Student: The target is thaumatin-like protein 1 from Basidiomycota: MNQACIMIAQLFLASSSLARTFTIQNNCPFTIWPAYFTNPDSPAAKITSQPAGWEAQGSSQKSVDVPDGWAGRFWGRRNCDFSKTGPTSCATGGCNGGLVCDSATG

The starting nanobody is: DVQLQASGGGSVQAGGSLRLSCVASQNLPSDYALGWYRQVPGSQRERVALIYDDKAYYAGSVEGRFTISRDNAKNSIYLQMNNLKPEDSAVYYCRAEWVNYYWGQGTQVTVSS

Here is the predicted structure of the unmutated complex.
């Protein structure tokens, strides 16, 4: 019996002080591949502590240090097979770079 | 900044084998995504293999014939290419993926029929 599950990603950015911790929590019993994209005009520099795509096992979480003033988004990807390239590598949310999303194109 | 040096290309008859090597300028933890790409003139670069967290992924055209591997002690990635075909002829590039993408210089592989 399958229950619906949700990857929880907080897209909150504070406008002052140092970096914020962005917690990516996979509440699903199965693997999800979180991703992010930094807007080209982001006031802050890029995230340096985490690549723009990774594997998150079921019931796991990861904290990502996001520079203050960073503009962009996080999302989750499902049913990925990186033998394929580009956005079709995942059933949902795939990006142009595949496993690690490309900083320019996604 | 990661620098990558690819080597091991050459000429081989169809059915033969080659092993490509790519040496990184620094340690590459397992959460780097590491890949081999190839390109023929006039075409886009095509990924043939990727390794991430000790899981390997292959393009359908090379699955069963090519094997990607890594040796963390030597900061190296390898591509073992078996049962080579003329259509495998290309310039091969290694790539490391972290916050940034880092490309090695190409090494030519030529497979004659």
């Amino acid at each position: 019996m399958n229950q619906a599950c949700i990857m929880i990603a907080q897209l909150f950015l504070a406008s002052s002080s140092l970096a914020r911790t962005f917690t990516i929590q996979n509440n699903c019993p199965f693997t999800i591949w979180p991703a992010y994209f930094t807007n080209p005009d982001s006031p802050a520099a890029k995230i340096t502590s985490q690549p723009a795509g990774w594997e998150a096992q079921g019931s796991s979480q990861k904290s990502v240090d996001v520079p203050d003033g960073w503009a962009g988004r996080f999302w989750g990807r499902r049913n990925c097979d990186f033998s394929k390239t580009g956005p079709t590598s995942c059933a949902t949310g795939g990006c142009n770079g595949g496993l690690v999303c490309d900083s320019a194109t996604g | 900044d990661v620098q990558l040096q690819a080597s091991g290309g050459g000429s081989v008859q169809a059915g033969g084998s080659l092993r490509l090597s790519c040496v990184a300028s620094q340690n590459l933890p397992s959460d780097y995504a590491l890949g081999w790409y190839r390109q023929v003139p006039g075409s886009q670069r095509e990924r043939v293999a990727l390794i991430y967290d000790d899981k390997a992924y292959y393009a359908g055209s090379v699955e069963g014939r090519f094997t990607i591997s890594r040796d963390n002690a030597k900061n190296s990635i390898y591509l073992q290419m078996n049962n080579l075909k003329p259509e495998d002829s290309a310039v091969y590039y290694c790539r490391a993926e972290w916050v940034n993408y880092y490309w090695g210089q190409g090494t030519q592989v030529t497979v004659s029929s």

Tutor: All the structures and binding effects here are predicted, not measured.

Student: Numbering each chain sequentially, I claim the nanobody mutation Trp98Tyr makes a better binder. Agree?

Tutor: Disagree; it's predicted to bind far worse. Trp98 in CDR3 rests against target Pro51, whereas the variant has no reliable placement. Tyrosine could also stack on proline, so that contact doesn't explain the loss.

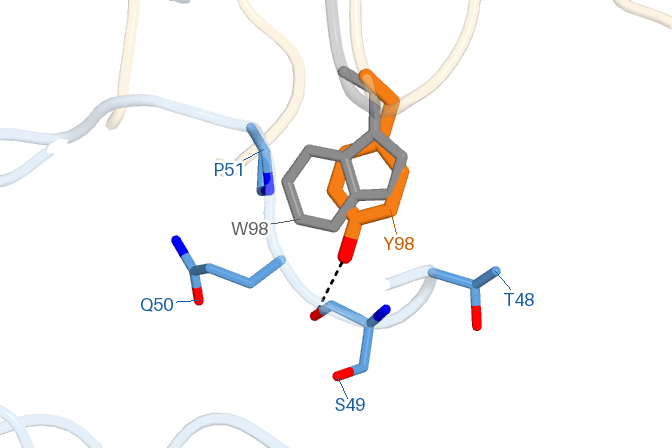
Trp98Tyr near target Ser49 and Pro51, with the old side chain gray, the new one orange and target residues blue. Each close-up shows one of several predicted models, with close polar atoms joined by dashes; the description keeps to bonds found in a majority of the models.

Student: Good or bad for binding: Tyr57Met?

Tutor: Very bad, by prediction. Tyr57 in CDR2 lies against target Phe82 and Ser83. The variant doesn't dock convincingly, perhaps because flexible methionine cannot replace a flat ring.

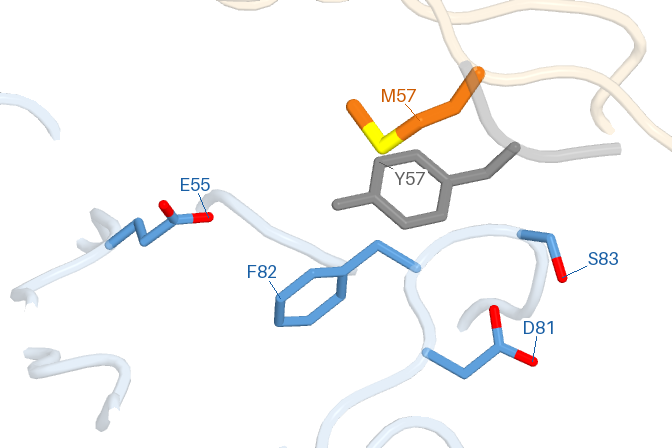
Tyr57Met beside target Phe82 and Ser83.

Student: Will Arg95Ala let the binder engage more strongly?

Tutor: No, much less strongly in the model, and its position becomes uncertain. Arg95 in CDR3 has no consistent target contact, so any role may be indirect.

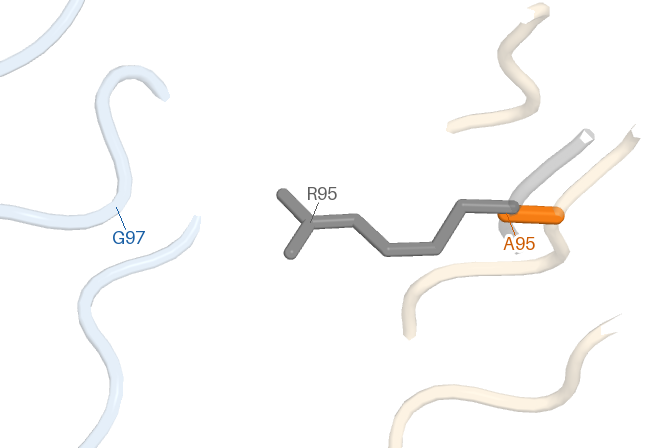
Arg95Ala near target Gly97.

Student: I claim Val99Ile binds better. Agree?

Tutor: Disagree; predicted binding is far worse. Val99 in CDR3 sits against target Thr48. Isoleucine adds just one carbon, yet leaves no dependable binding mode, so room may be limited.

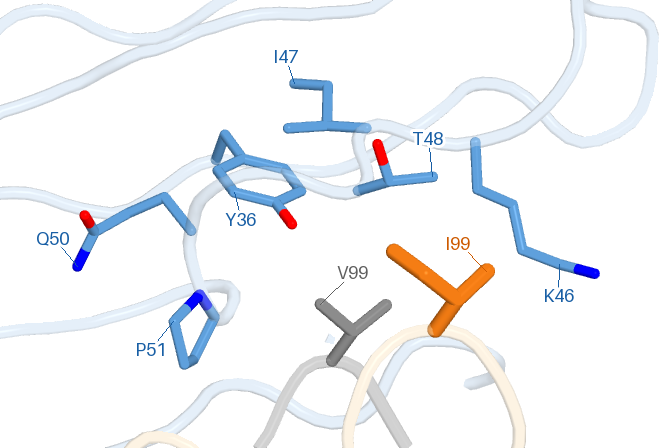
Val99Ile near target Ile47, Thr48 and Gln50.

Student: Good or bad: Asp31His + Tyr52Phe + Tyr58Gln + Tyr101His?

Tutor: Predicted to be very bad, with no clear docking. Originally, Tyr52 in CDR2 touches target Glu55 and Leu99 and hydrogen-bonds to Glu55's backbone. Tyr101 in CDR3 touches target Val100 and bonds to its backbone. Either bond could suffer, but the mutations can't be judged separately.

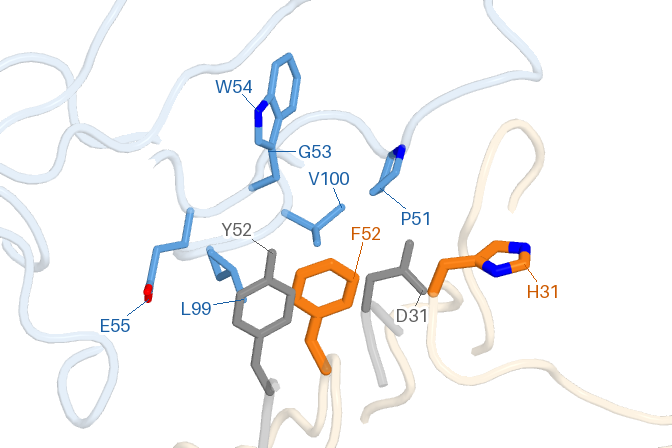
Tyr52Phe and Asp31His with target Pro51, Glu55 and Leu99.

Student: Will Tyr52Asp + Tyr57Leu + Tyr58Gln + Asn100Lys strengthen engagement?

Tutor: No, it should be much weaker, and the variant has no settled placement. The rings facing target Leu99 and Phe82 are gone, and aspartate might repel target Glu55.

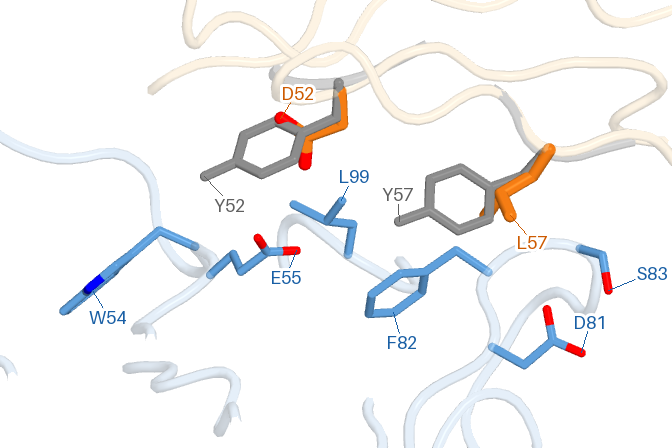
Tyr52Asp and Tyr57Leu, laid onto the earlier pose, with target Glu55, Phe82 and Leu99.

Student: I claim Asp54Ser + Val99Pro + Asn100Ser + Tyr101His binds better. Agree?

Tutor: Disagree; computed binding is far worse, with no trustworthy arrangement. Proline may distort CDR3 beside target Thr48, while histidine offers target Val100 a smaller, more polar ring.

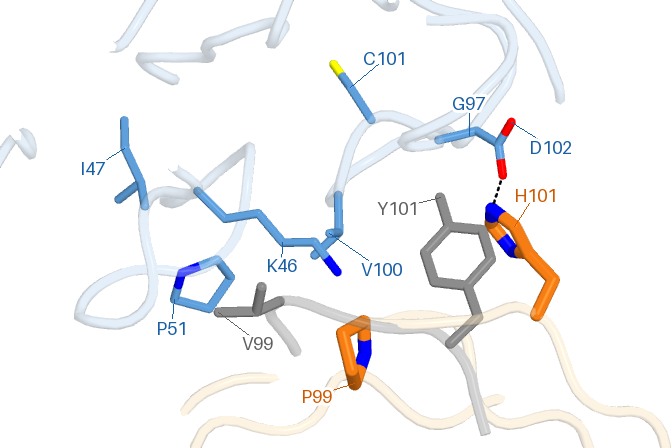
Tyr101His and Val99Pro with target Ile47, Pro51 and Val100.

Student: Good or bad: Leu50Pro + Tyr52Leu + Arg95Tyr + Asn100Asp?

Tutor: Very bad, the model says, and docking is uncertain. The binder's Leu50 and Tyr52 both cover target Leu99. Replacing them may spoil that hydrophobic patch, and proline could disturb the backbone.

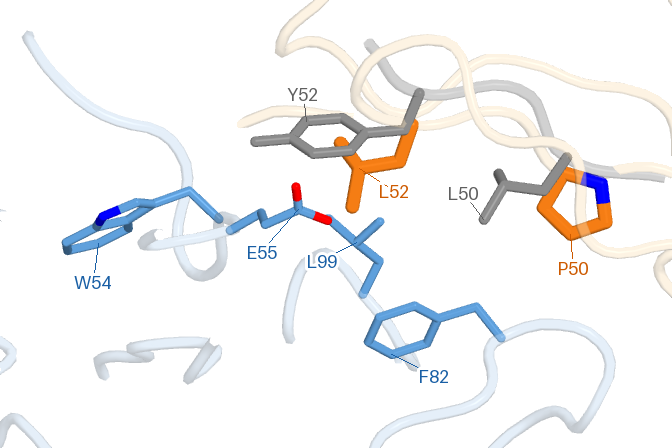
Tyr52Leu and Leu50Pro, overlaid on the earlier pose, with target Glu55, Phe82 and Leu99.

Student: Will Leu50Gly + Tyr52Phe + Tyr57Lys + Asn100Asp bind more strongly?

Tutor: No, far less strongly by prediction, with no stable placement. Glycine removes a side chain from beside target Leu99, and lysine replaces the ring against target Phe82; either could contribute.

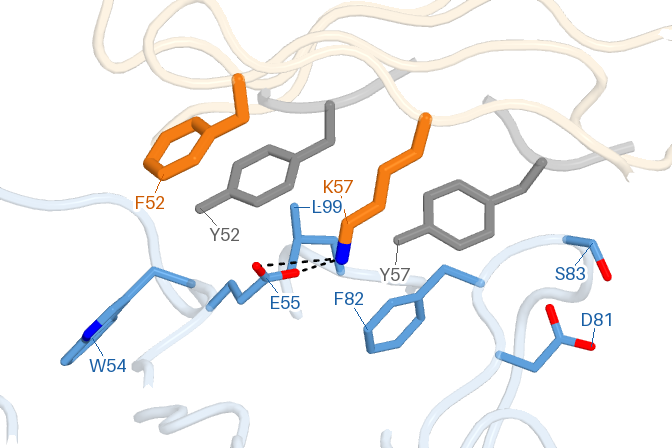
Tyr52Phe and Tyr57Lys with target Glu55, Phe82 and Leu99.

Student: I claim Tyr58Arg + Val99Phe + Asn100Arg + Tyr101Glu binds better. Agree?

Tutor: Disagree; it's expected to bind far worse, and no convincing complex emerges. Phenylalanine may crowd target Thr48, and glutamate seems a poor partner for nonpolar target Val100.

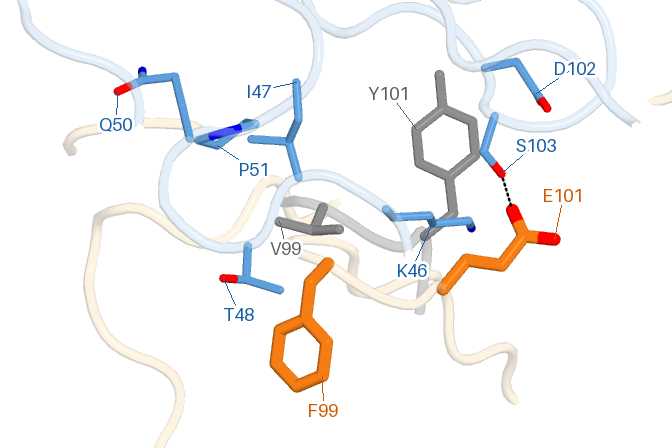
Val99Phe and Tyr101Glu with target Thr48, Pro51 and Asp102.

Student: Good or bad: Tyr101Phe?

Tutor: Good; predicted binding improves. The ring still meets target Val100, though the backbone hydrogen bond disappears, suggesting that nonpolar contact matters more here. Elsewhere, the binder's Tyr52 gains contact with target Trp54, and its Trp98 with target Ser49. Its Asp53 also no longer sits near the like-charged target Glu55. This becomes the best design so far, so Phe101 carries forward.

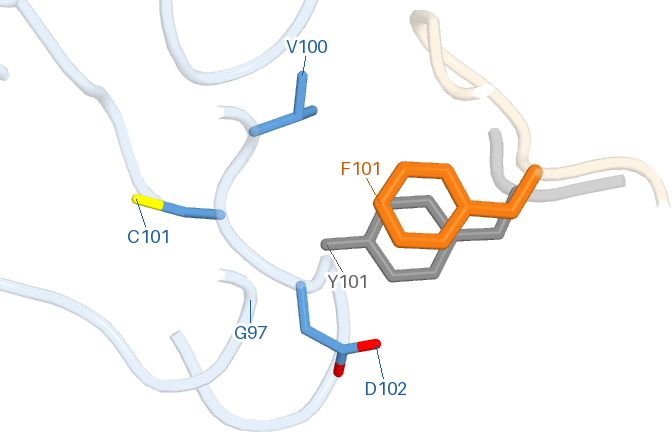
Tyr101Phe near target Gly97, Val100 and Cys101.

Student: Will adding Tyr52Ser + Ala56Pro + Trp98Tyr + Val99Ser strengthen engagement?

Tutor: No, the model has it binding less strongly. Tyr98 lies along target Ser49, Gln50 and Pro51 and hydrogen-bonds to the backbones of target Ser49 and Ala52. But the binder's Ser52 only grazes target Leu99, losing tyrosine's contacts with target Trp54 and Glu55. Ser99 merely brushes its neighbors, and Pro56 makes no steady contact. The losses plausibly outweigh the gains.

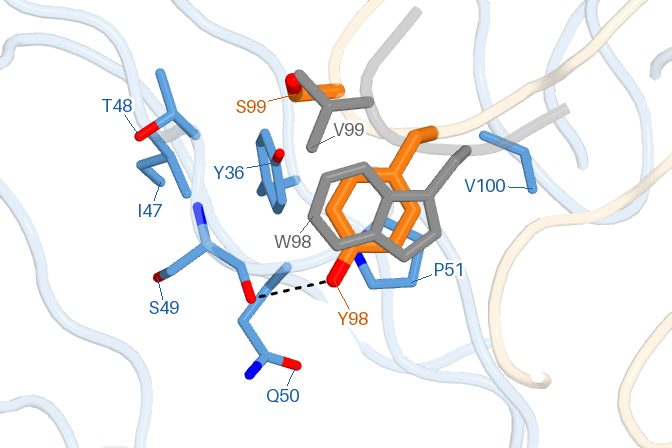
Trp98Tyr and Val99Ser with target Thr48, Ser49, Gln50 and Pro51.

Student: I claim Tyr52Ile improves on the best design so far. Agree?

Tutor: Disagree; predicted binding is far worse, with no reliable docking. This isolates the binder's position 52. Hydrophobicity alone seems insufficient: isoleucine lacks both ring and hydroxyl for meeting target Trp54, Glu55 and Leu99.

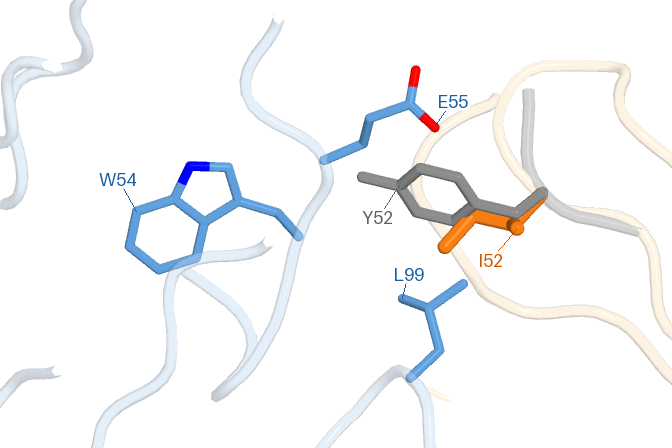
Tyr52Ile, superimposed on the earlier pose, with target Trp54, Glu55 and Leu99.

Student: Good or bad: Tyr52Trp + Tyr57Lys + Tyr58Asp + Phe101Val?

Tutor: Very bad in the prediction, with placement unresolved. Tryptophan may fit poorly beside target Glu55, while the rings against target Phe82 and Val100 both vanish.

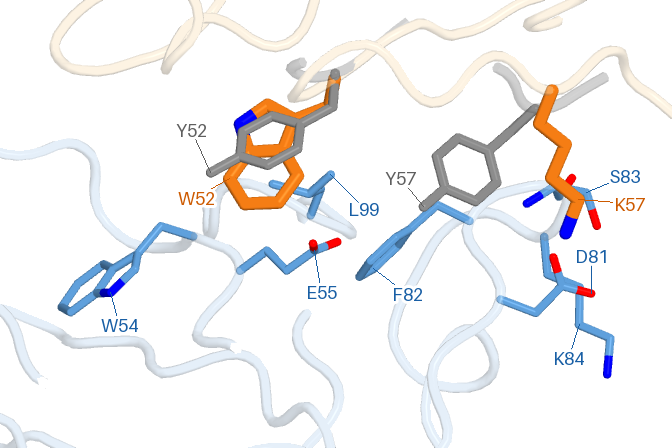
Tyr52Trp and Tyr57Lys, laid onto the earlier pose, with target Trp54, Glu55 and Phe82.

Student: Will Asp31Asn + Tyr52Gly + Lys55Tyr + Glu97Leu bind more strongly?

Tutor: No, it's computed to be much weaker, without a clear binding mode. Target Glu55 loses both the Tyr52 side chain and its salt bridge partner, the binder's Lys55. Glu97, which touches target Val100, changes too, so the cause is uncertain.

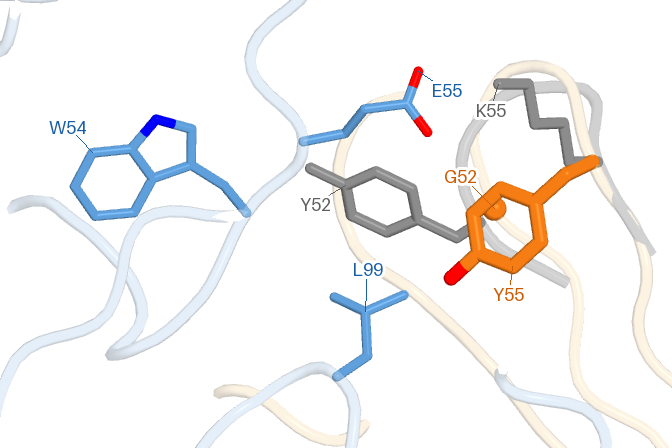
Lys55Tyr and Tyr52Gly, overlaid on the earlier pose, with target Trp54, Glu55 and Leu99.

Student: I claim Asp53Gly + Trp98Tyr + Val99Ser + Asn100Glu binds better. Agree?

Tutor: Agree, it's predicted to bind better, and becomes the best design so far. The binder's Asn100 only skimmed target Lys46; longer, negative Glu100 forms a salt bridge with it and hydrogen-bonds to target Ser103. Tyr98 again bonds to the backbones of target Ser49 and Ala52, and Ser99 keeps contact with target Thr48. Phe101 gains target Gly97 and Cys101, and Asp31 settles against target Pro51, though Tyr52 loses target Trp54. Gly53 has no steady contact.

Tyr98 fared badly alone, so it may need a smaller neighbor or Phe101. No single mutation can take the credit.

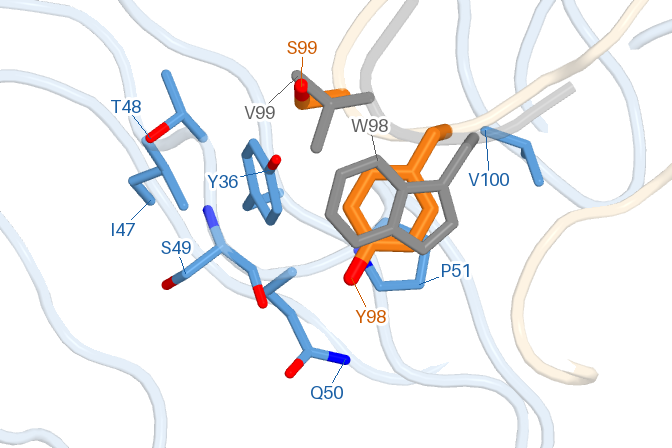
Trp98Tyr and Val99Ser with target Thr48, Ser49, Gln50 and Pro51.

Student: Good or bad: adding Asp54Ser?

Tutor: Neither; predicted binding is about equal. Neither side chain at this CDR2 position holds a target contact, which may explain the indifference. Asp54 stays.

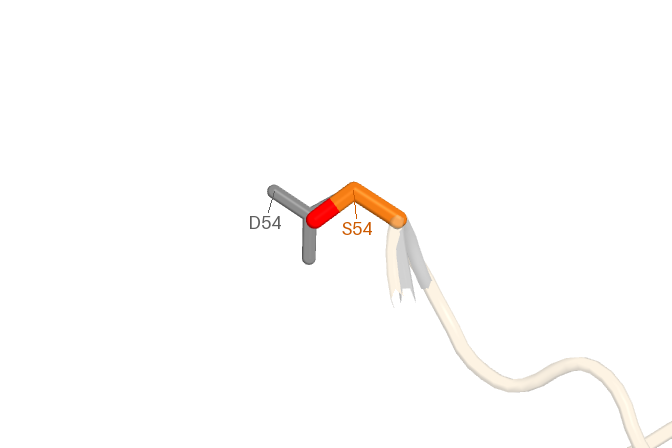
Asp54Ser, with no target residue close enough to draw.

Student: Which design is best overall?

Tutor: The one carrying Asp53Gly + Trp98Tyr + Val99Ser + Asn100Glu + Tyr101Phe, predicted to bind far better than the start, with a confidently modelled interface: DVQLQASGGGSVQAGGSLRLSCVASQNLPSDYALGWYRQVPGSQRERVALIYGDKAYYAGSVEGRFTISRDNAKNSIYLQMNNLKPEDSAVYYCRAEYSEFYWGQGTQVTVSS

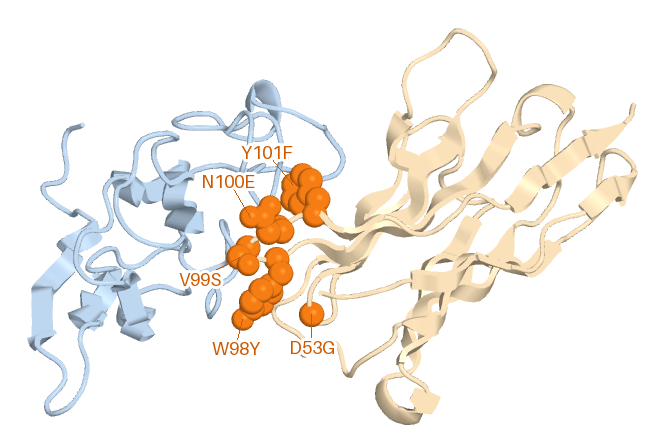
The final complex, target pale blue and binder pale orange, with side chains that differ from the start as orange spheres.

Student: What does this target want from a binder?

Tutor: In CDR2, the predictions favor Tyr52 against target Glu55 and Leu99, and Tyr57 against target Phe82 and Ser83. They retain the binder's nonpolar Leu50 beside target Leu99 and its positive Lys55 opposite target Glu55. Framework Arg47, never varied, bonds to the target backbone at Phe82 and Ser83.

In CDR3, they favor a nonpolar ring at 101 against target Val100, together with a combination of Tyr98 along target Ser49 to Ala52, small Ser99 by target Thr48, and acidic Glu100 reaching target Lys46. They argue against replacing Tyr52 or Tyr57, enlarging residue 99, introducing Tyr98 alone, or trimming Arg95 just because it lacks a steady contact.